# Fitting a nanobody to a NIPSNAP family protein

How can a binder cover the greasy parts of a surface that is also crowded with charge? This site, on a NIPSNAP family protein from Actinomycetes, poses that problem. Its helices mix glutamates with nonpolar side chains, and the neighboring strands carry both acids and bases. Burying a nonpolar surface is generally favorable, while burying an unpartnered charge is costly.

Target sequence: MFYEIRRENGFPGKGDDLARSMADQVIPVHEANGMTVLGSFRIPDEDAVVWIRRFTSVAEKVEILEAVHESAEWQGIEEAVAGVVKNSETTRLEALPGSALQ

The binder is a nanobody, numbered sequentially along its chain rather than by an antibody scheme.

Starting sequence: QVQLQESGGGLVQAGESLRLSCAASGGTLSIFAMGWFRQAPGKEREFVASIFWRSGRTYAMDFVKGRFTISRDNSKNTLYLQMNSLKPEDTAVYYCAAIEDGLYFWRVEGVNYWGQGTQVTVSS

In silico complex, binder last:
């Protein structure tokens, strides 16, 4: 089991559109395909959104991401998402002893 | 770290075929998709085709449909691009790409790992 913190960096001035797209479309499509999303956050002074994901294994992550990208829902929004997300950064995390997230 | 090594490029005449290979090594279990991009002189790197590593489902740009076929051999961790009916316009450096967690993979920003590239030159 591991966690990821993922930052989606938006194009300049697209922070509100990015946050809306993440909350209303991107994250729901990932959850519908089996992803556990623990939280998502707008960074107030940047065009960026951070979301926290949990996986039981690397194999589960690969299966979920493939299912997302093959889904009709994702294919229908993919071009619009590319218009607000410039790039992304992902950091793999493991829970510390005593963390509320285990 | 995933490492990618392309091979199979070269000089050919228009109408001929080439098969590119890309050997993947390292932490390849994290890869859900692989693909090919190309970059012609003075142009930006552009998406050619991709394949989902587990299912084998493929995507390709219209300009290569019917001429190029992407495939993989999971037992060898190897990606292929069969290029038929080559044209001078196909002259480019071809890059193998691996996608671990990109939201979209038809753009360079969605790629996590790149190979060093292999030159394909098609003479008229």
């Amino acid at each position: 089991m591991f966690y990821e913190i993922r930052r989606e960096n938006g194009f300049p001035g697209k922070g509100d559109d990015l946050a809306r797209s993440m909350a209303d479309q991107v994250i729901p499509v990932h959850e519908a395909n089996g992803m556990t999303v623990l939280g998502s956050f707008r960074i107030p002074d940047e065009d960026a959104v951070v979301w926290i994901r949990r996986f039981t294994s690397v194999a589960e992550k690969v299966e979920i991401l493939e299912a997302v990208h093959e889904s009709a829902e994702w294919q229908g929004i993919e071009e619009a998402v590319a218009g607000v997300v410039k790039n992304s950064e992902t950091t793999r995390l493991e829970a510390l002893p005593g963390s509320a997230l285990q | 770290q995933v490492q990618l090594q392309e091979s199979g490029g070269g000089l050919v005449q228009a109408g001929e075929s080439l098969r590119l290979s890309c050997a993947a090594s390292g932490g390849t279990l994290s890869i859900f998709a692989m693909g090919w991009f190309r970059q012609a002189p003075g142009k930006e790197r552009e998406f050619v085709a991709s394949i989902f590593w587990r299912s084998g489902r493929t995507y390709a740009m219209d300009f290569v449909k019917g001429r190029f076929t992407i495939s993989r051999d999971n037992s060898k961790n190897t990606l292929y691009l069969q290029m038929n009916s080559l044209k001078p316009e196909d002259t480019a450096v071809y890059y193998c790409a691996a996608i671990e967690d990109g939201l979209y993979f038809w753009r360079v920003e969605g790629v996590n790992y790149w190979g060093q590239g292999t030159q394909v030159t098609v003479s008229s």

All structures here are computed, and each change in binding is a model's judgment of the interface rather than a measurement. Every trial is compared with the parent sequence, the best design up to that point.

## Trial 1: F52L

Does it matter whether CDR2 presents a ring or a leucine here?

Prediction: Binding is about the same, so the parent sequence stays. F52 lies against target E66, H69 and E70, while leucine only grazes the last two. Binder R57 gains a salt bridge to target E78, which may offset the lost packing.

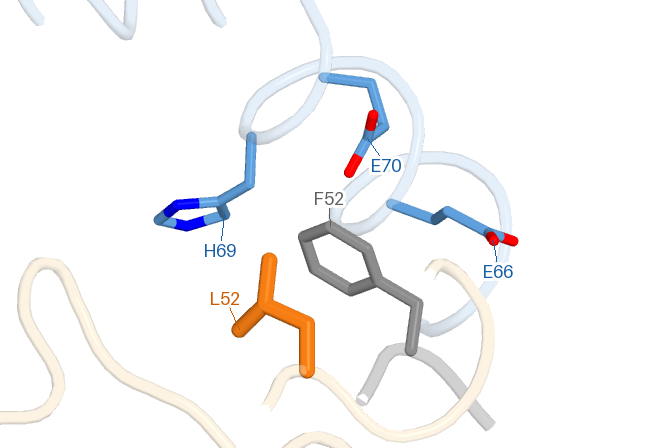
F52L beside target E66, H69 and E70, with the old side chain gray, the new one orange and target residues blue. Dashes in these pictures mark polar contacts in a single prediction; the text follows the consensus of the predictions, so the two can differ.

## Trial 2: R54Y

What happens when tyrosine replaces this CDR2 arginine?

Prediction: Binding weakens, and the swap is dropped. Both side chains rest on target V62, so the contacts do not explain the loss. A rigid ring may fit less comfortably than a flexible chain.

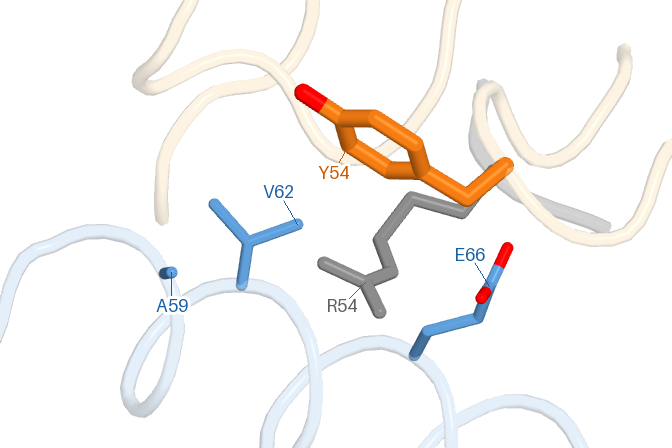
R54Y with target A59, V62 and E66.

## Trial 3: L103G

How does CDR3 respond to losing a side chain?

Prediction: Binding is far weaker. L103 packs against target W74 and V85, whereas glycine merely brushes target R6 and H69. Binder D101 also loses its salt bridge to R6, suggesting that the leucine both fills a nonpolar hollow and steadies the loop. Leucine stays.

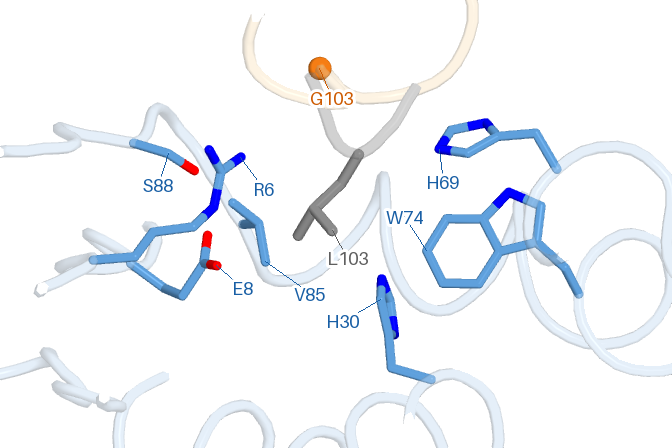
L103G with target R6, H69, W74 and V85.

## Trial 4: D101E

What does a longer acid do in CDR3?

Prediction: It gives weaker binding, so aspartate remains. D101 forms salt bridges with target R6 and K61, and hydrogen bonds to target T90 and, through a backbone contact, R6. Glutamate keeps the bridges and adds one to target R53, but loses those hydrogen bonds. Reach seems to matter alongside charge.

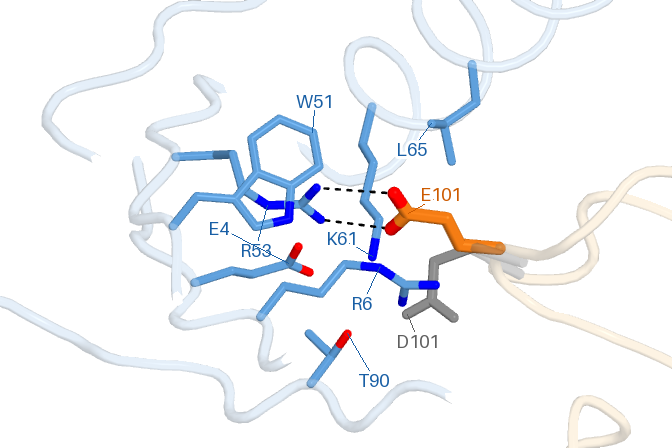
D101E with target E4, R6, R53, K61 and T90.

## Trial 5: F32L/G102Y/L103R

What follows from a smaller CDR1 residue and two larger ones in CDR3?

Prediction: The trio binds much more weakly and is discarded. L32 keeps target L65 but exchanges V62 and H69 for E66. Y102 packs against target H69 and W74, replacing glycine's backbone hydrogen bond to H69. R103 abandons leucine's nonpolar contacts and sits near positively charged target R6. Repulsion is plausible, though no swap is isolated.

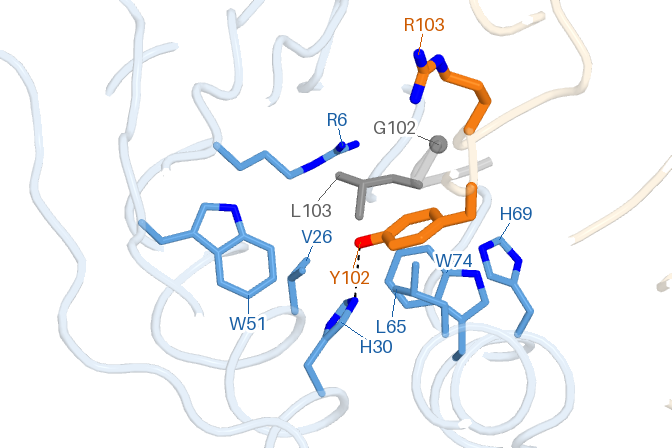
L103R and G102Y with target R6, L65, H69 and W74.

## Trial 6: R54E

What if the charge at this CDR2 position is reversed?

Prediction: Binding becomes far weaker, and arginine stays. Glutamate gives up the packing on target V62 and makes a backbone hydrogen bond to target E66. An acid is probably unwelcome beside a helix already bearing E63 and E66.

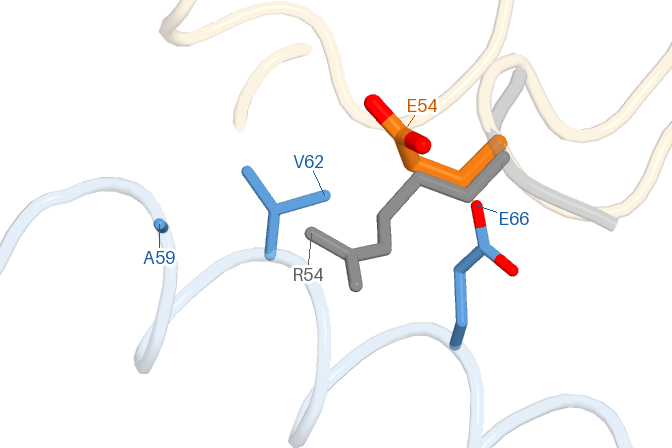
R54E with target A59, V62 and E66.

## Trial 7: S30F/I31A/Y104G

How does the design fare with a ring added to CDR1, its neighbor shortened and a ring removed from CDR3?

Prediction: Much weaker binding rules this set out. F30 settles against target V58, and A31 skims target V62 just as isoleucine does. Y104 covers target A82 and V85 and hydrogen bonds to the backbone of V85 and K86, but glycine holds no lasting contact. That loss is the likeliest cause, although the swaps come together.

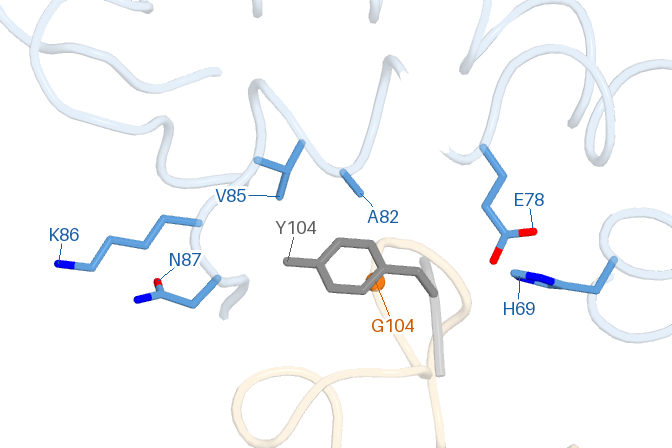
Y104G with target E78, A82, V85 and K86.

## Trial 8: L29F

What does a ring do at the edge of CDR1?

Prediction: Binding is essentially unchanged, and the swap is not kept. Leucine hardly reaches target V58 and V62, while phenylalanine packs against V58. This peripheral contact appears to be worth little.

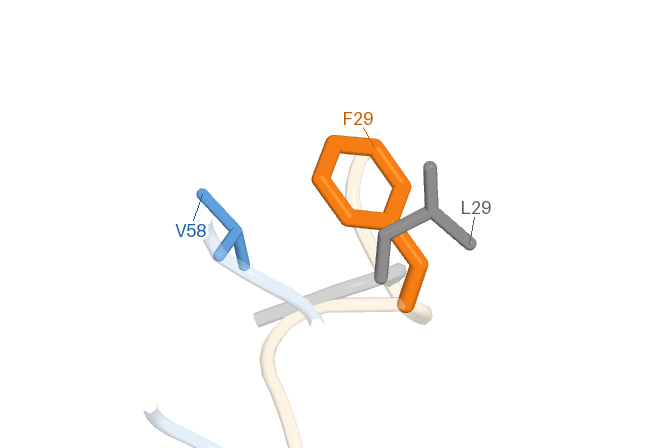
L29F with target V58.

## Trial 9: R57N/G102L/F105M

What comes of an amide in CDR2 and two aliphatic residues in CDR3?

Prediction: The result is weaker binding, so the parent sequence stands. N57 hydrogen bonds to target E70, where arginine packs. L102 reaches target L65, V68, H69 and W74 but loses glycine's backbone bond to H69. M105 contacts target A82 instead of H69. Binder F52 also loses target E66 and E70, so the new packing may come at CDR2's expense.

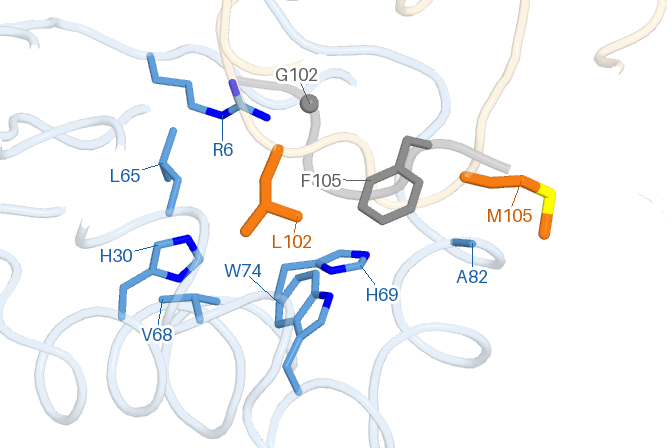
G102L and F105M with target L65, V68, H69, W74 and A82.

## Trial 10: F32V

How does valine compare with phenylalanine in CDR1?

Prediction: Binding is stronger, and F32V enters the parent sequence. Valine keeps target V62 and L65 and trades H69 for E66. Binder D101 gains a salt bridge to target R53 and packing on K61 and L65, while losing its hydrogen bonds to R6 and T90. A compact side chain may let the neighboring loops settle more comfortably.

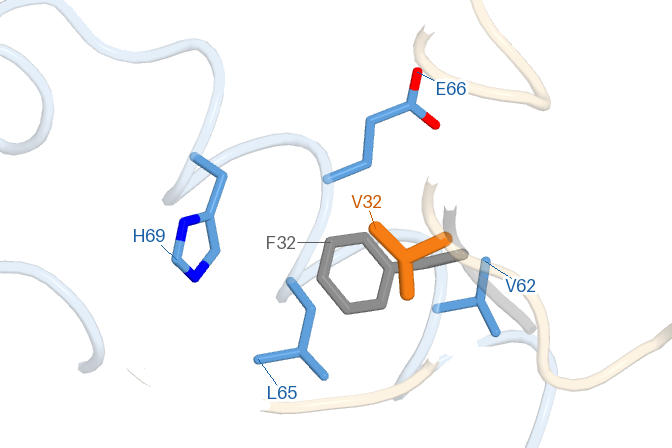
F32V with target V62, L65, E66 and H69.

## Trial 11: L29I/L103R/Y104S

What happens with two polar residues in CDR3 and an isomer swap in CDR1?

Prediction: Binding is far weaker, and none is retained. I29 stays as marginal as leucine. R103 still touches target W74 and V85, but loses V26 and V81 and brings positive charge near target R6. S104 hydrogen bonds to target E78 while leaving A82 and V85. Together, the CDR3 swaps probably cover this nonpolar patch poorly.

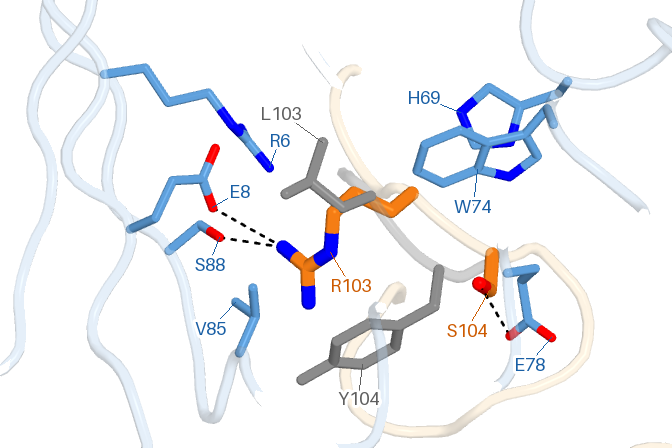
L103R and Y104S with target R6, W74, E78 and V85.

## Trial 12: V32W/R54K/D101Y

How does the site respond to two large rings and a lysine?

Prediction: This variant binds much more weakly and is set aside. In the parent sequence, V32 packs on target V62, L65 and E66, R54 pairs with target E63, and D101 pairs with target R6, R53 and K61. The variant has no reliable modelled placement, so crowding and lost salt bridges are only possible explanations.

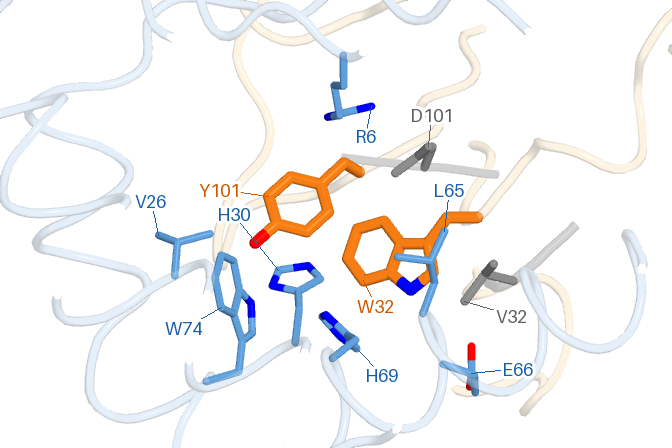
D101Y and V32W with target R6, L65, E66 and H69.

## Trial 13: F52L/R54L/Y104F

What do two CDR2 leucines and the removal of a CDR3 hydroxyl do?

Prediction: Together they strengthen binding, and all three join the parent sequence. L52 preserves phenylalanine's contacts with target E66, H69 and E70. L54 gives up the salt bridge to target E63, but packs on V62 and E66 and makes a backbone hydrogen bond to E66. F104 loses tyrosine's hydrogen bonds and adds target V81 to its packing on E78, A82 and V85.

Better nonpolar fit is a reasonable inference. F52L alone is neutral in the starting design, but the gain cannot be assigned to one swap.

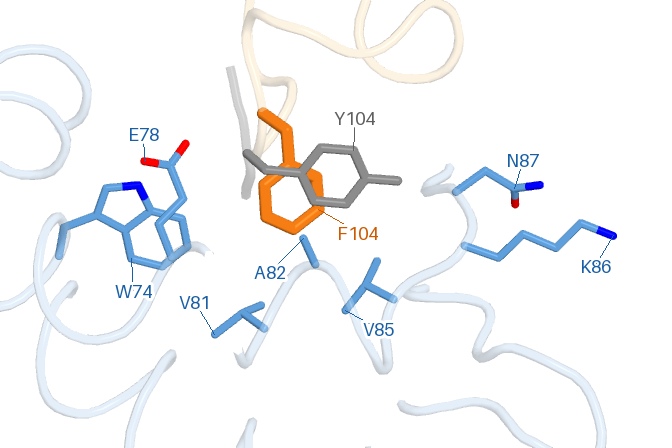
Y104F with target E78, V81, A82 and V85.

## Trial 14: S30N/D101N/F105K

What is the effect of two amides and a lysine?

Prediction: Far weaker binding leaves the parent sequence in place. N30, like serine, scarcely meets the target. N101 hydrogen bonds to target R6 and K61 but cannot form aspartate's salt bridges. K105 contacts target E78 instead of H69. Neutralizing the acid is a likely contributor, though it is not tested alone.

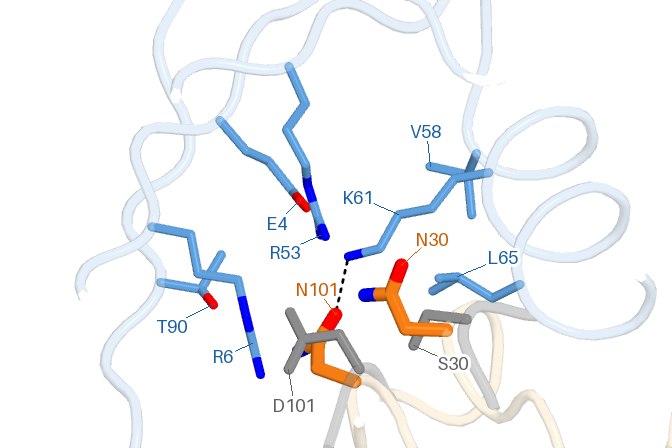
D101N and S30N with target R6, V58, K61 and T90.

## Trial 15: L103T

How does threonine behave in this CDR3 leucine's place?

Prediction: Binding is weaker, so leucine stays. Threonine keeps target W74 and hydrogen bonds to target R6, but no longer packs on V85. Binder D101 also loses its bond to target T90. The new polar contact apparently cannot repay these losses.

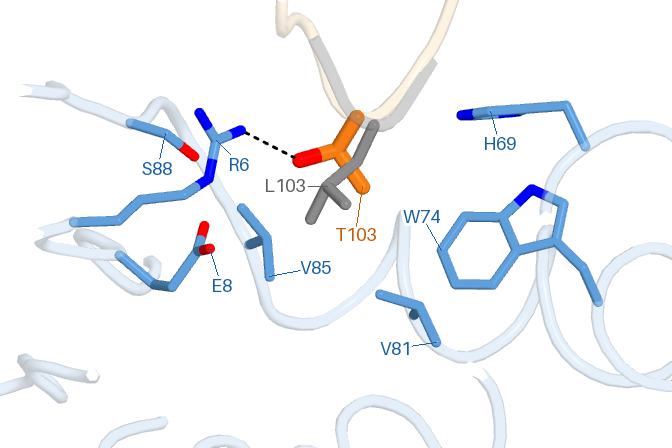
L103T with target R6, W74 and V85.

## Trial 16: R57S

Does side-chain length matter at this CDR2 position?

Prediction: Binding holds about level, and the parent sequence keeps arginine. R57 packs on target E70 and Q75 and hydrogen bonds to Q75, while serine simply hydrogen bonds to E70. Either arrangement seems adequate.

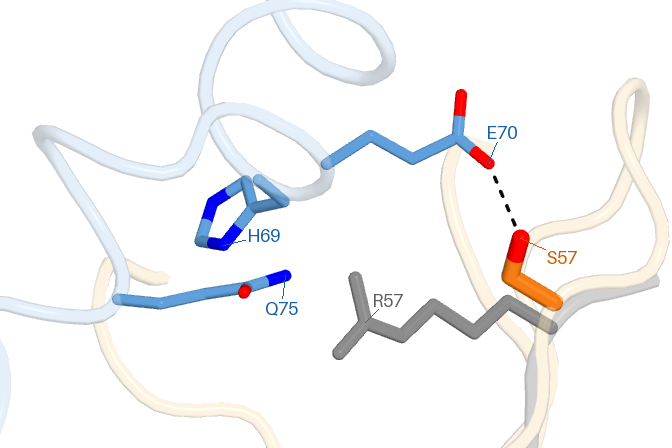
R57S with target H69, E70 and Q75.

## Trial 17: S30M

What does a long nonpolar side chain do here in CDR1?

Prediction: There is no appreciable change in binding, so serine remains. Methionine packs on target V58, which serine only skims. As with L29F, covering V58 seems to add little.

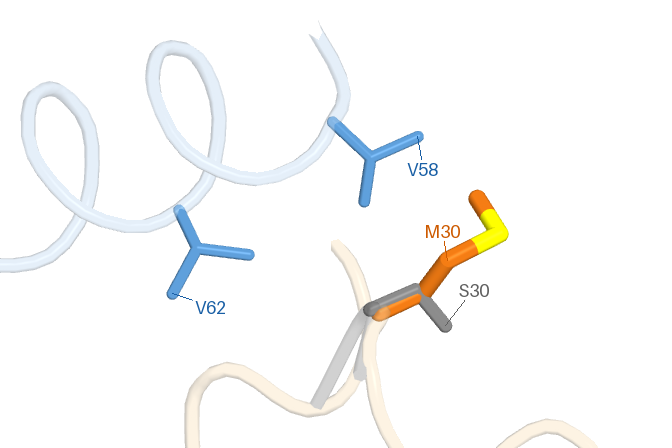
S30M with target V58 and V62.

## Trial 18: F105L

How does leucine compare with this CDR3 ring?

Prediction: Stronger binding brings F105L into the parent sequence. Both side chains pack on target H69. With leucine, binder G102 regains its backbone hydrogen bond to H69 and binder F104 reaches target W74. The smaller residue may let the loop sit more snugly.

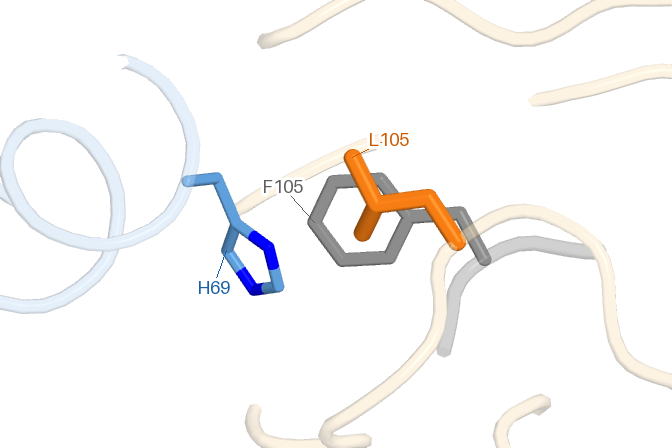
F105L with target H69.

## What this target wants

The best design carries F32V/F52L/R54L/Y104F/F105L. Its predicted binding is far stronger than the starting design's, and its interface is modelled with confidence.

Final sequence: QVQLQESGGGLVQAGESLRLSCAASGGTLSIVAMGWFRQAPGKEREFVASILWLSGRTYAMDFVKGRFTISRDNSKNTLYLQMNSLKPEDTAVYYCAAIEDGLFLWRVEGVNYWGQGTQVTVSS

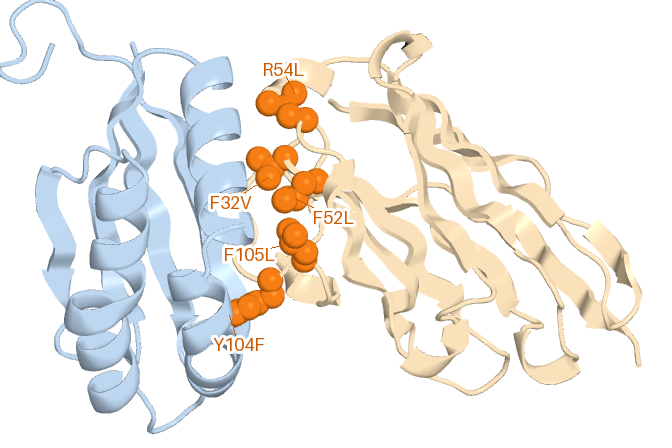
The whole final complex, with the target pale blue, the binder pale orange and side chains that differ from the start as orange spheres.

The predictions favor a nonpolar CDR3 core beside a short acid. Binder L103 covers target W74 and V85, and F104 spreads across target W74, E78, V81, A82 and V85. D101 pairs with target R6 and K61, while G102 makes a backbone hydrogen bond to target H69.

Around that core, they favor modest aliphatic side chains: binder V32 against target V62 and L65, and L105 against target H69. Leucines also suit binder positions 52 and 54, along the target helix from V62 to E70, though their gain appears only together with Y104F. Binder positions 29, 30 and 57 look tolerant, with little to gain from the swaps tried.

The predictions argue against glutamate or tyrosine at binder position 54, a longer acid at 101, and a small or polar residue at 103. Combined swaps also caution against arginine at 103, removing the charge at 101, enlarging 102 or stripping the ring from 104.